# Refining a minibinder against an Ectocarpus fibronectin type III domain

The surface covered by this 75-residue minibinder was a patch of strands, largely hydrophobic at its center and flanked by loops bearing both nonpolar and acidic side chains. It belongs to a fibronectin type III domain-containing protein from the brown alga Ectocarpus, and the sequence used may be just one domain of that protein.

Target sequence: MAVPQLQFKDCELDSITLSWERAEGTGYKLEFREILVSDWAGCRSIAIAPEQSSSTEMSTKVTGLNPSSSYIFRLYTVTAAGQEVGPGPEIAFDTEVVSCAPTNKSCCTIS

Starting binder: NLSQEEQLQLLRKIKKKLRNSKLMQNSSSMKQLIDRGFFKIIQMIKDGKASPKEIIIAIIEVIIEIIEFYIANNQ

Two binder helices formed the interface. The first ran from the target's L36 to its acidic D94 and E96, while the second crossed the strand residues I72, I91 and A92 and reached the loop at I35. All structures and binding changes here were computed by a model, not measured. Each variant was built on the best design so far, called the current lead, and compared with it.

## The first helix and the target's loops

The first substitution was R12H. The binder's R12 hydrogen-bonded to the backbone of target S68 and lay against D94. The prediction was a binder likely looser than the current lead. The model could not place H12 with confidence, but histidine is shorter and mostly uncharged, so it plausibly lacked both the reach to S68 and the attraction to D94.

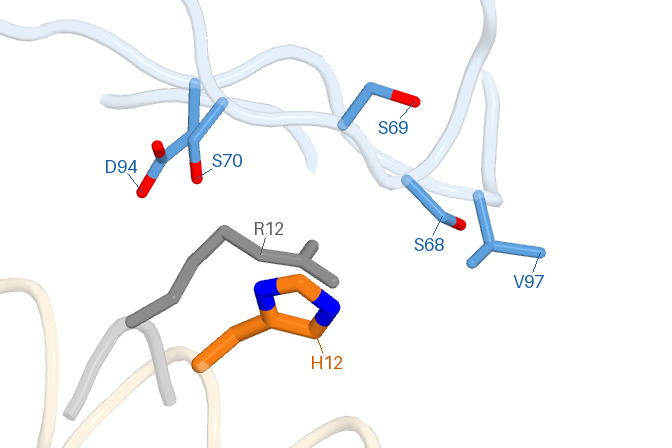
R12H near target S68, S69, S70 and D94, with the old side chain in gray, the new one in orange and target residues in blue. Throughout, dashed lines are the polar contacts of just the one model drawn; only those that persist from model to model count as bonds in the text.

Q4I replaced a binder glutamine that rested against target L36. In silico, it was expected to raise affinity greatly, and this variant became the current lead. I4 only grazed L36, so the contacts did not explain the gain, although a nonpolar side chain may be a better neighbor for leucine than an amide is.

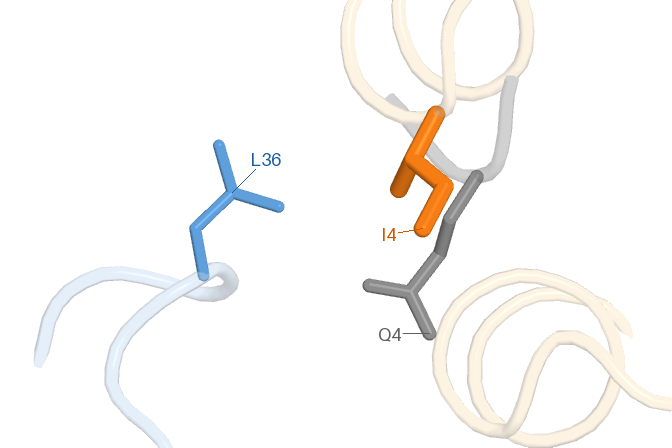
Q4I beside target L36.

R12Y and K15M together changed the binder's arginine at target S68 and D94 and its lysine that hydrogen-bonded to the backbone of target A92. Predicted binding was far worse than that of the current lead. No reliable binding geometry emerged. Removing two positive charges beside an acidic stretch was a likely cause, though their shares could not be separated.

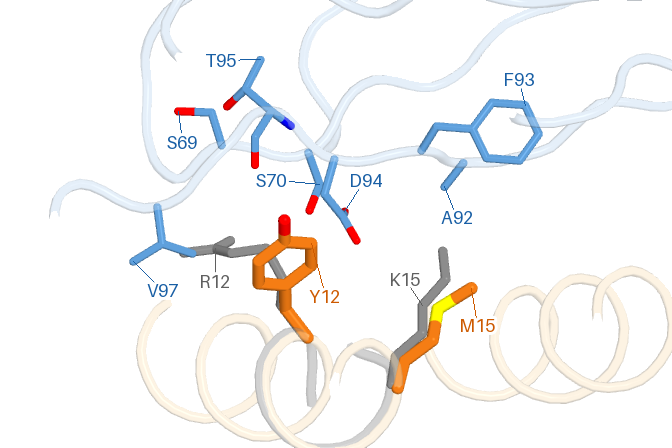
R12Y and K15M laid onto the earlier design's pose, near target S69, S70, A92 and D94.

L8Y enlarged a binder leucine that sat against target L36. Its computed effect was to reduce binding sharply. The variant's placement was uncertain, but a bulky, rigid ring with a polar tip may not have fitted where leucine met leucine.

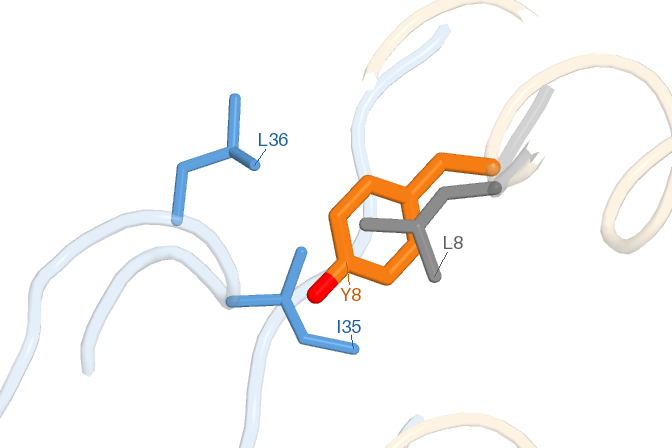
L8Y beside target I35 and L36.

E5M changed a binder glutamate that only brushed the same target L36. Introduced into this binder, it was a neutral change for predicted binding and was not kept. M5 did settle against L36, showing that added hydrophobic contact need not bring a computed gain.

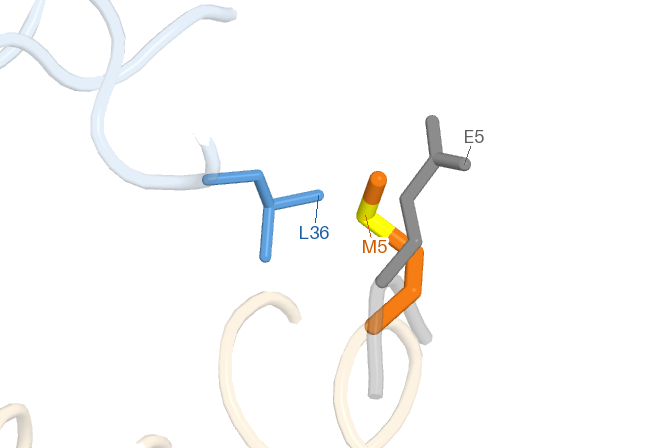
E5M beside target L36.

## The second helix and the target's strands

R36E and Q43L altered two lightly engaged binder residues, R36 near target Q5 and I91, and Q43 near target I72. In this model, the pair appeared to leave the binder better at binding, and both entered the current lead. E36 kept the same faint contacts, L43 made no lasting ones, and binder R12 gained contact with target S69. The helix may have seated a little differently, but neither substitution could be credited alone.

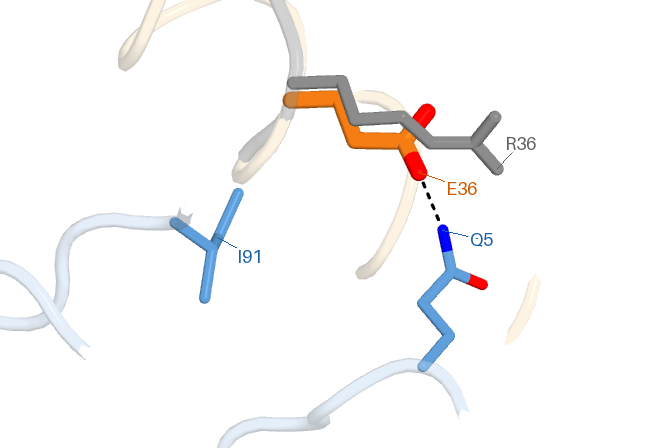
R36E near target Q5 and I91.

Q32M was paired with F39L. Binder Q32 skimmed target Q5, L6 and Q7, whereas F39 lay across I72, E90, I91 and A92. The modelled result was a binder likely much looser than the current lead. M32 pressed against Q5, Q7 and I91, and binder K46 gained a hydrogen bond to the backbone of target V37, but L39 retained only A92. The new contacts probably could not make up for the broad coverage of the aromatic ring.

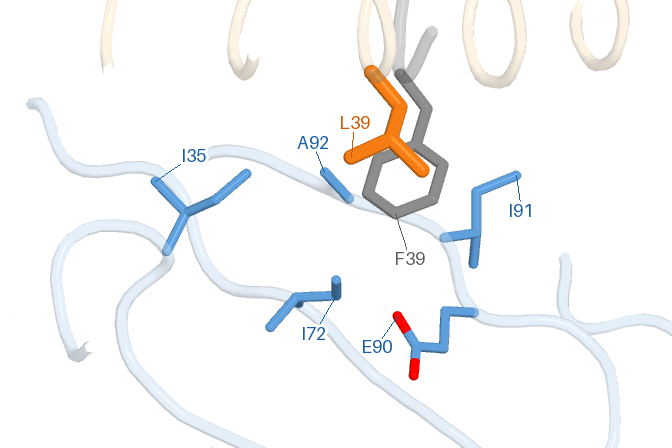
F39L among target I35, I72, E90, I91 and A92.

S28K lengthened a binder serine that had no consistent contact with the target. In silico, it was not expected to alter affinity, and the current lead stayed as it was. K28 just reached target Q7, perhaps too lightly to matter.

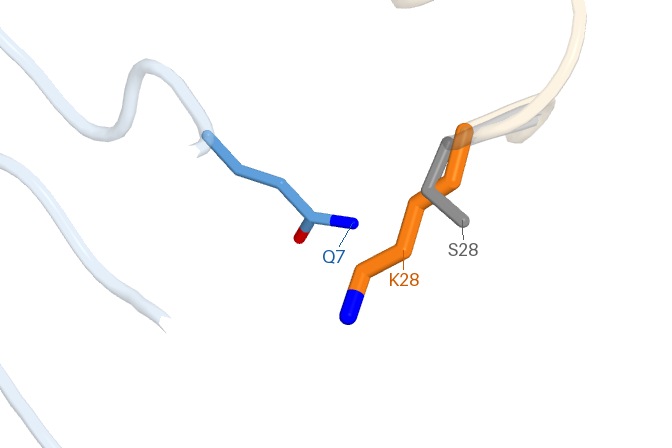
S28K near target Q7.

## Contacts around the target's A92

K15D and K46R changed two binder lysines. K15 hydrogen-bonded to the backbone of target A92 and, in the current lead, formed a salt bridge with D94. K46 hydrogen-bonded to the backbone of target I35 and leaned on I35 and L36, close to the like charge of R33. Computed binding after these substitutions was far worse. The binder adopted a different pose, with D15 against I35 and L36 and R46 disengaged. Repulsion between aspartate and D94 could have driven the shift, though K46R may also have contributed.

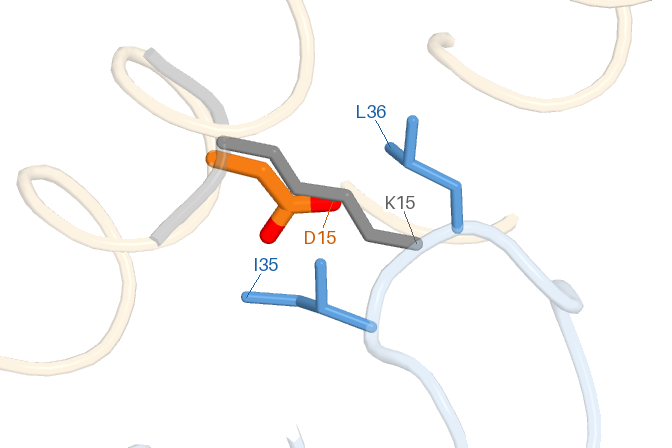
K15D near target I35 and L36, with the old binder laid onto the new pose.

K15F and Q32A replaced the binder's lysine at target A92 and D94 and its glutamine that skimmed target Q5 through Q7. What this variant did to predicted binding was weaken it greatly. The model settled on no trustworthy arrangement. Phenylalanine can supply neither the hydrogen bond nor the salt bridge, making it the likelier cause, although Q32A was not tested alone.

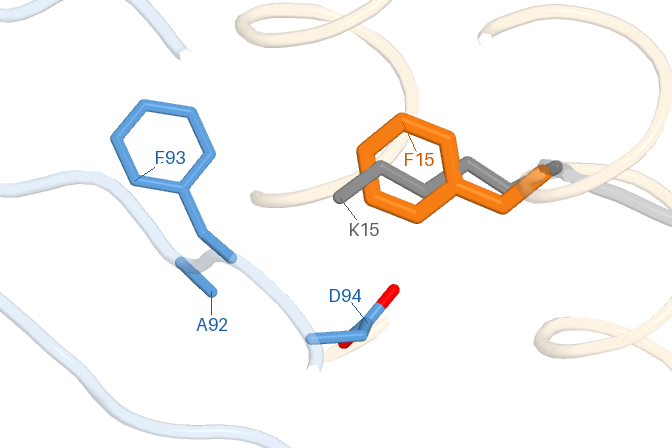
K15F laid onto the earlier design's pose, near target A92, F93 and D94.

K15Y and F39M changed both binder residues that met target A92, the lysine bonded to its backbone and the ring that also covered I72, E90 and I91. Together they were a major setback for modelled binding. The docking was again uncertain. Tyrosine lacks the charge to pair with D94, and flexible methionine lacks a flat face, so either could have been responsible.

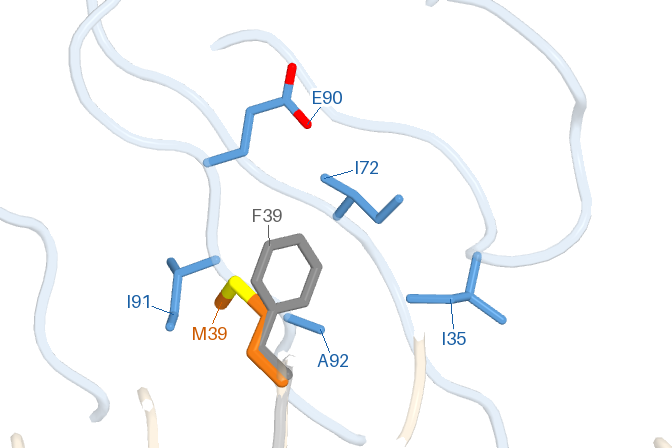
F39M laid onto the earlier design's pose, near target I72, E90, I91 and A92.

K16E and F39L reversed the charge of a binder lysine that was salt-bridged to target E96 and shrank the side chain covering target I72 and E90 through A92. In this model, they appeared to leave the binder far worse at binding. There was no dependable structure to inspect. E16 would presumably repel E96, but F39L had already featured in a large predicted loss, so the cost of the reversal remained unclear.

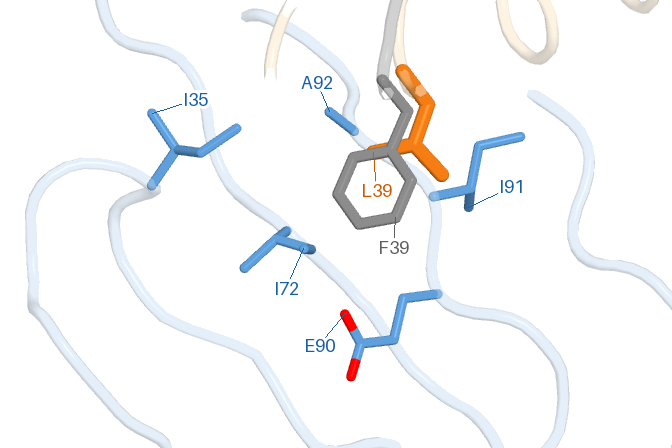
F39L near target I72, E90, I91 and A92.

## Around the rim and across both helices

S28K returned alongside I42A. Binder S28 stood clear of the target, while I42 rested on target I35. The prediction was a binder likely tighter than the current lead, and both substitutions were carried forward. K28 now lay against target Q7, A42 only grazed I35, and binder K46 gained a hydrogen bond to the backbone of target V37. Because S28K alone had been neutral, the gain pointed to I42A, by itself or in concert with K28. The smaller side chain may have let the helix settle closer.

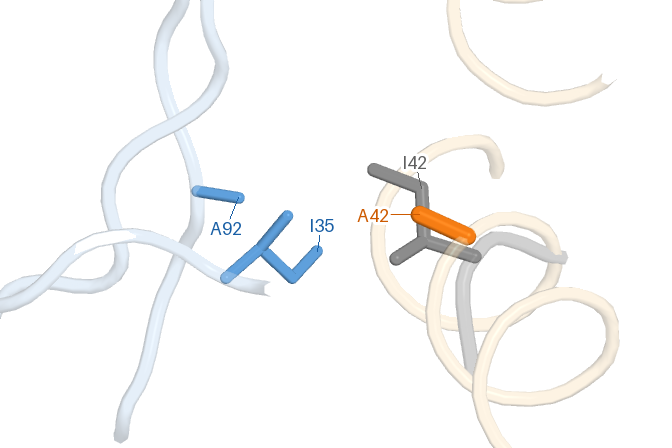
I42A near target I35 and A92.

R19H and F39V shortened the binder's arginine against target F8 and its phenylalanine over target I72 and E90 through A92. In silico, the pair was expected to lower affinity steeply. The model could not position this variant reliably. Valine is small for that patch and a poor helix former, which fitted the other results at position 39, but lost contact with F8 may have counted too.

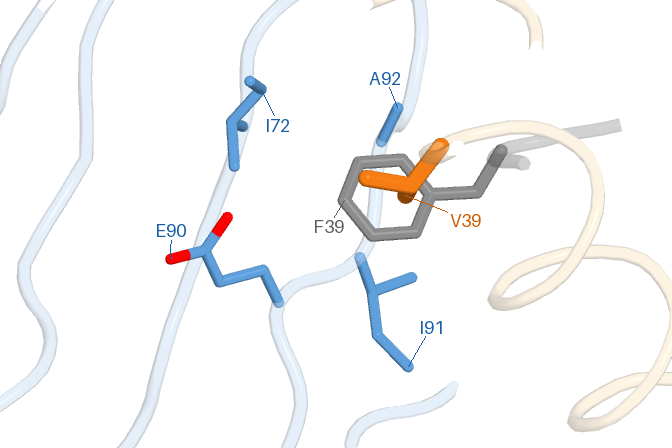
F39V near target I72, E90, I91 and A92.

I14T changed a binder residue with no regular target contact. Predicted binding was on par with that of the current lead, and the substitution was not adopted. T14 also stayed away from the target, which probably explained the indifference.

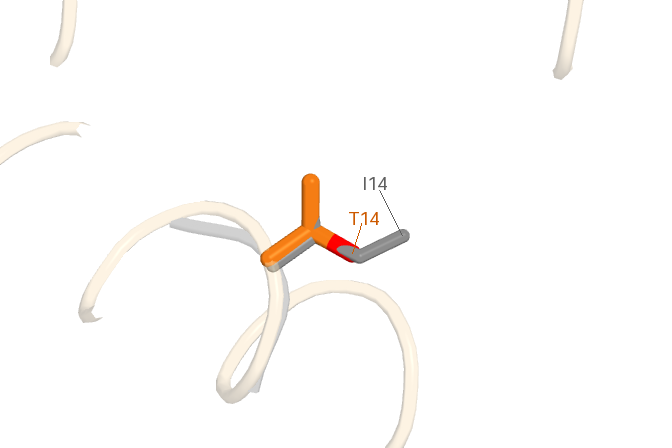
I14T, with no target residue close enough to be drawn.

L8V and K46S trimmed two binder residues that lay against target L36. K46 also touched I35 and hydrogen-bonded to the backbones of I35 and V37. The computed effect was a large reduction in binding. V8 only skimmed I35, L36 and S70, while S46 brushed I35 and L36 without the hydrogen bonds. Both side chains were probably too short to grip this loop, and any relief from removing the charge near target R33 did not compensate.

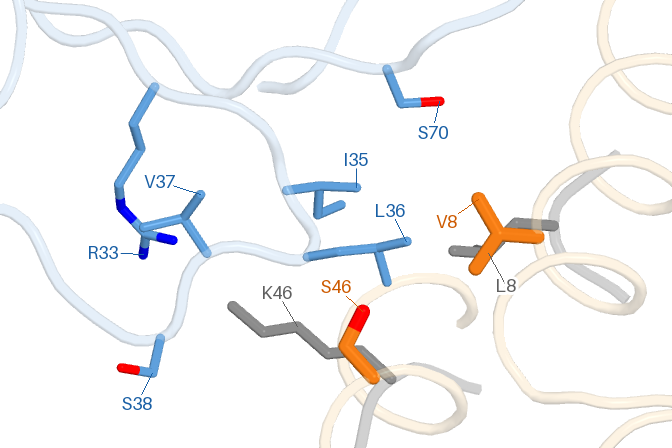
K46S and L8V around target R33, I35, L36, V37 and S70.

K13L and I34M replaced two binder residues, neither in sustained contact with the target. Introduced together, they were an improvement for predicted binding and joined the current lead. L13 nestled against target V97, while M34 remained out of contact. The new hydrophobic pairing was the more visible explanation, but an effect of M34 within the binder could not be excluded.

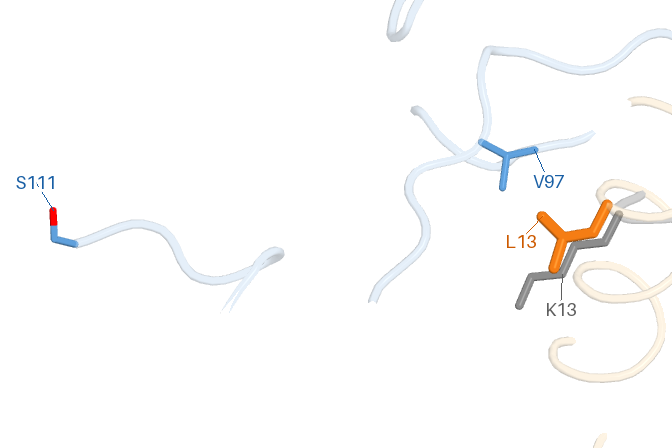
K13L near target V97 and S111.

L2M and Q32N changed a binder loop residue that stayed off the target and a glutamine that by now rested on target Q5. In this model, they appeared to leave the binder no better or worse at binding, and they were not kept. M2 made no stable contact, and N32 hydrogen-bonded to target Q7 in place of the Q5 contact, apparently an even trade.

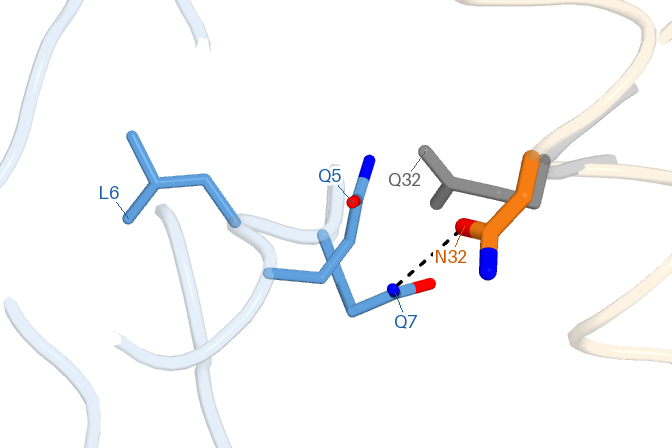
Q32N near target Q5, L6 and Q7.

## The complete interface

The best design overall carried Q4I, K13L, S28K, I34M, R36E, I42A and Q43L. It was predicted to bind far better than the starting binder, with a confidently modelled interface. In that structure, binder E36 hydrogen-bonded to target Q5, and binder R12 had added a hydrogen bond to target S70.

Final binder: NLSIEEQLQLLRLIKKKLRNSKLMQNSKSMKQLMDEGFFKIALMIKDGKASPKEIIIAIIEVIIEIIEFYIANNQ

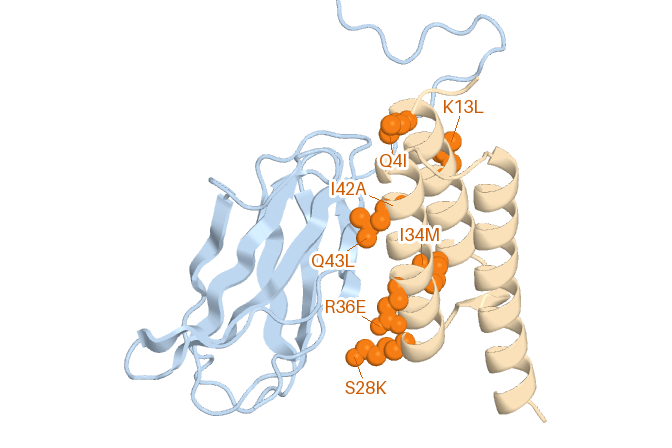
The whole final complex, with the target in pale blue, the binder in pale orange and side chains that differ from the start as orange spheres.

## What this target wants from a binder

The predictions favored long, positively charged side chains along the first helix: R12 reaching target S68 and D94, K15 at the A92 backbone and D94, and K16 opposite E96. They also favored the aromatic F39 over target I72 and E90 through A92, a medium-sized aliphatic L8 against L36, and K46 bonded to the backbones of I35 and V37. Of these positions, only 8 and 12 were changed alone, so the case for the others rested on paired substitutions and modelled contacts.

The computed gains came around these anchors, with isoleucine at position 4 and, within pairs, leucine at 13 beside target V97, alanine at 42 beside target I35, and glutamate at 36 with leucine at 43. The predictions argued against neutralizing or reversing the charges facing D94 and E96, giving up the ring at 39, putting a bulky aromatic at 8, or shortening 8 and 46 together.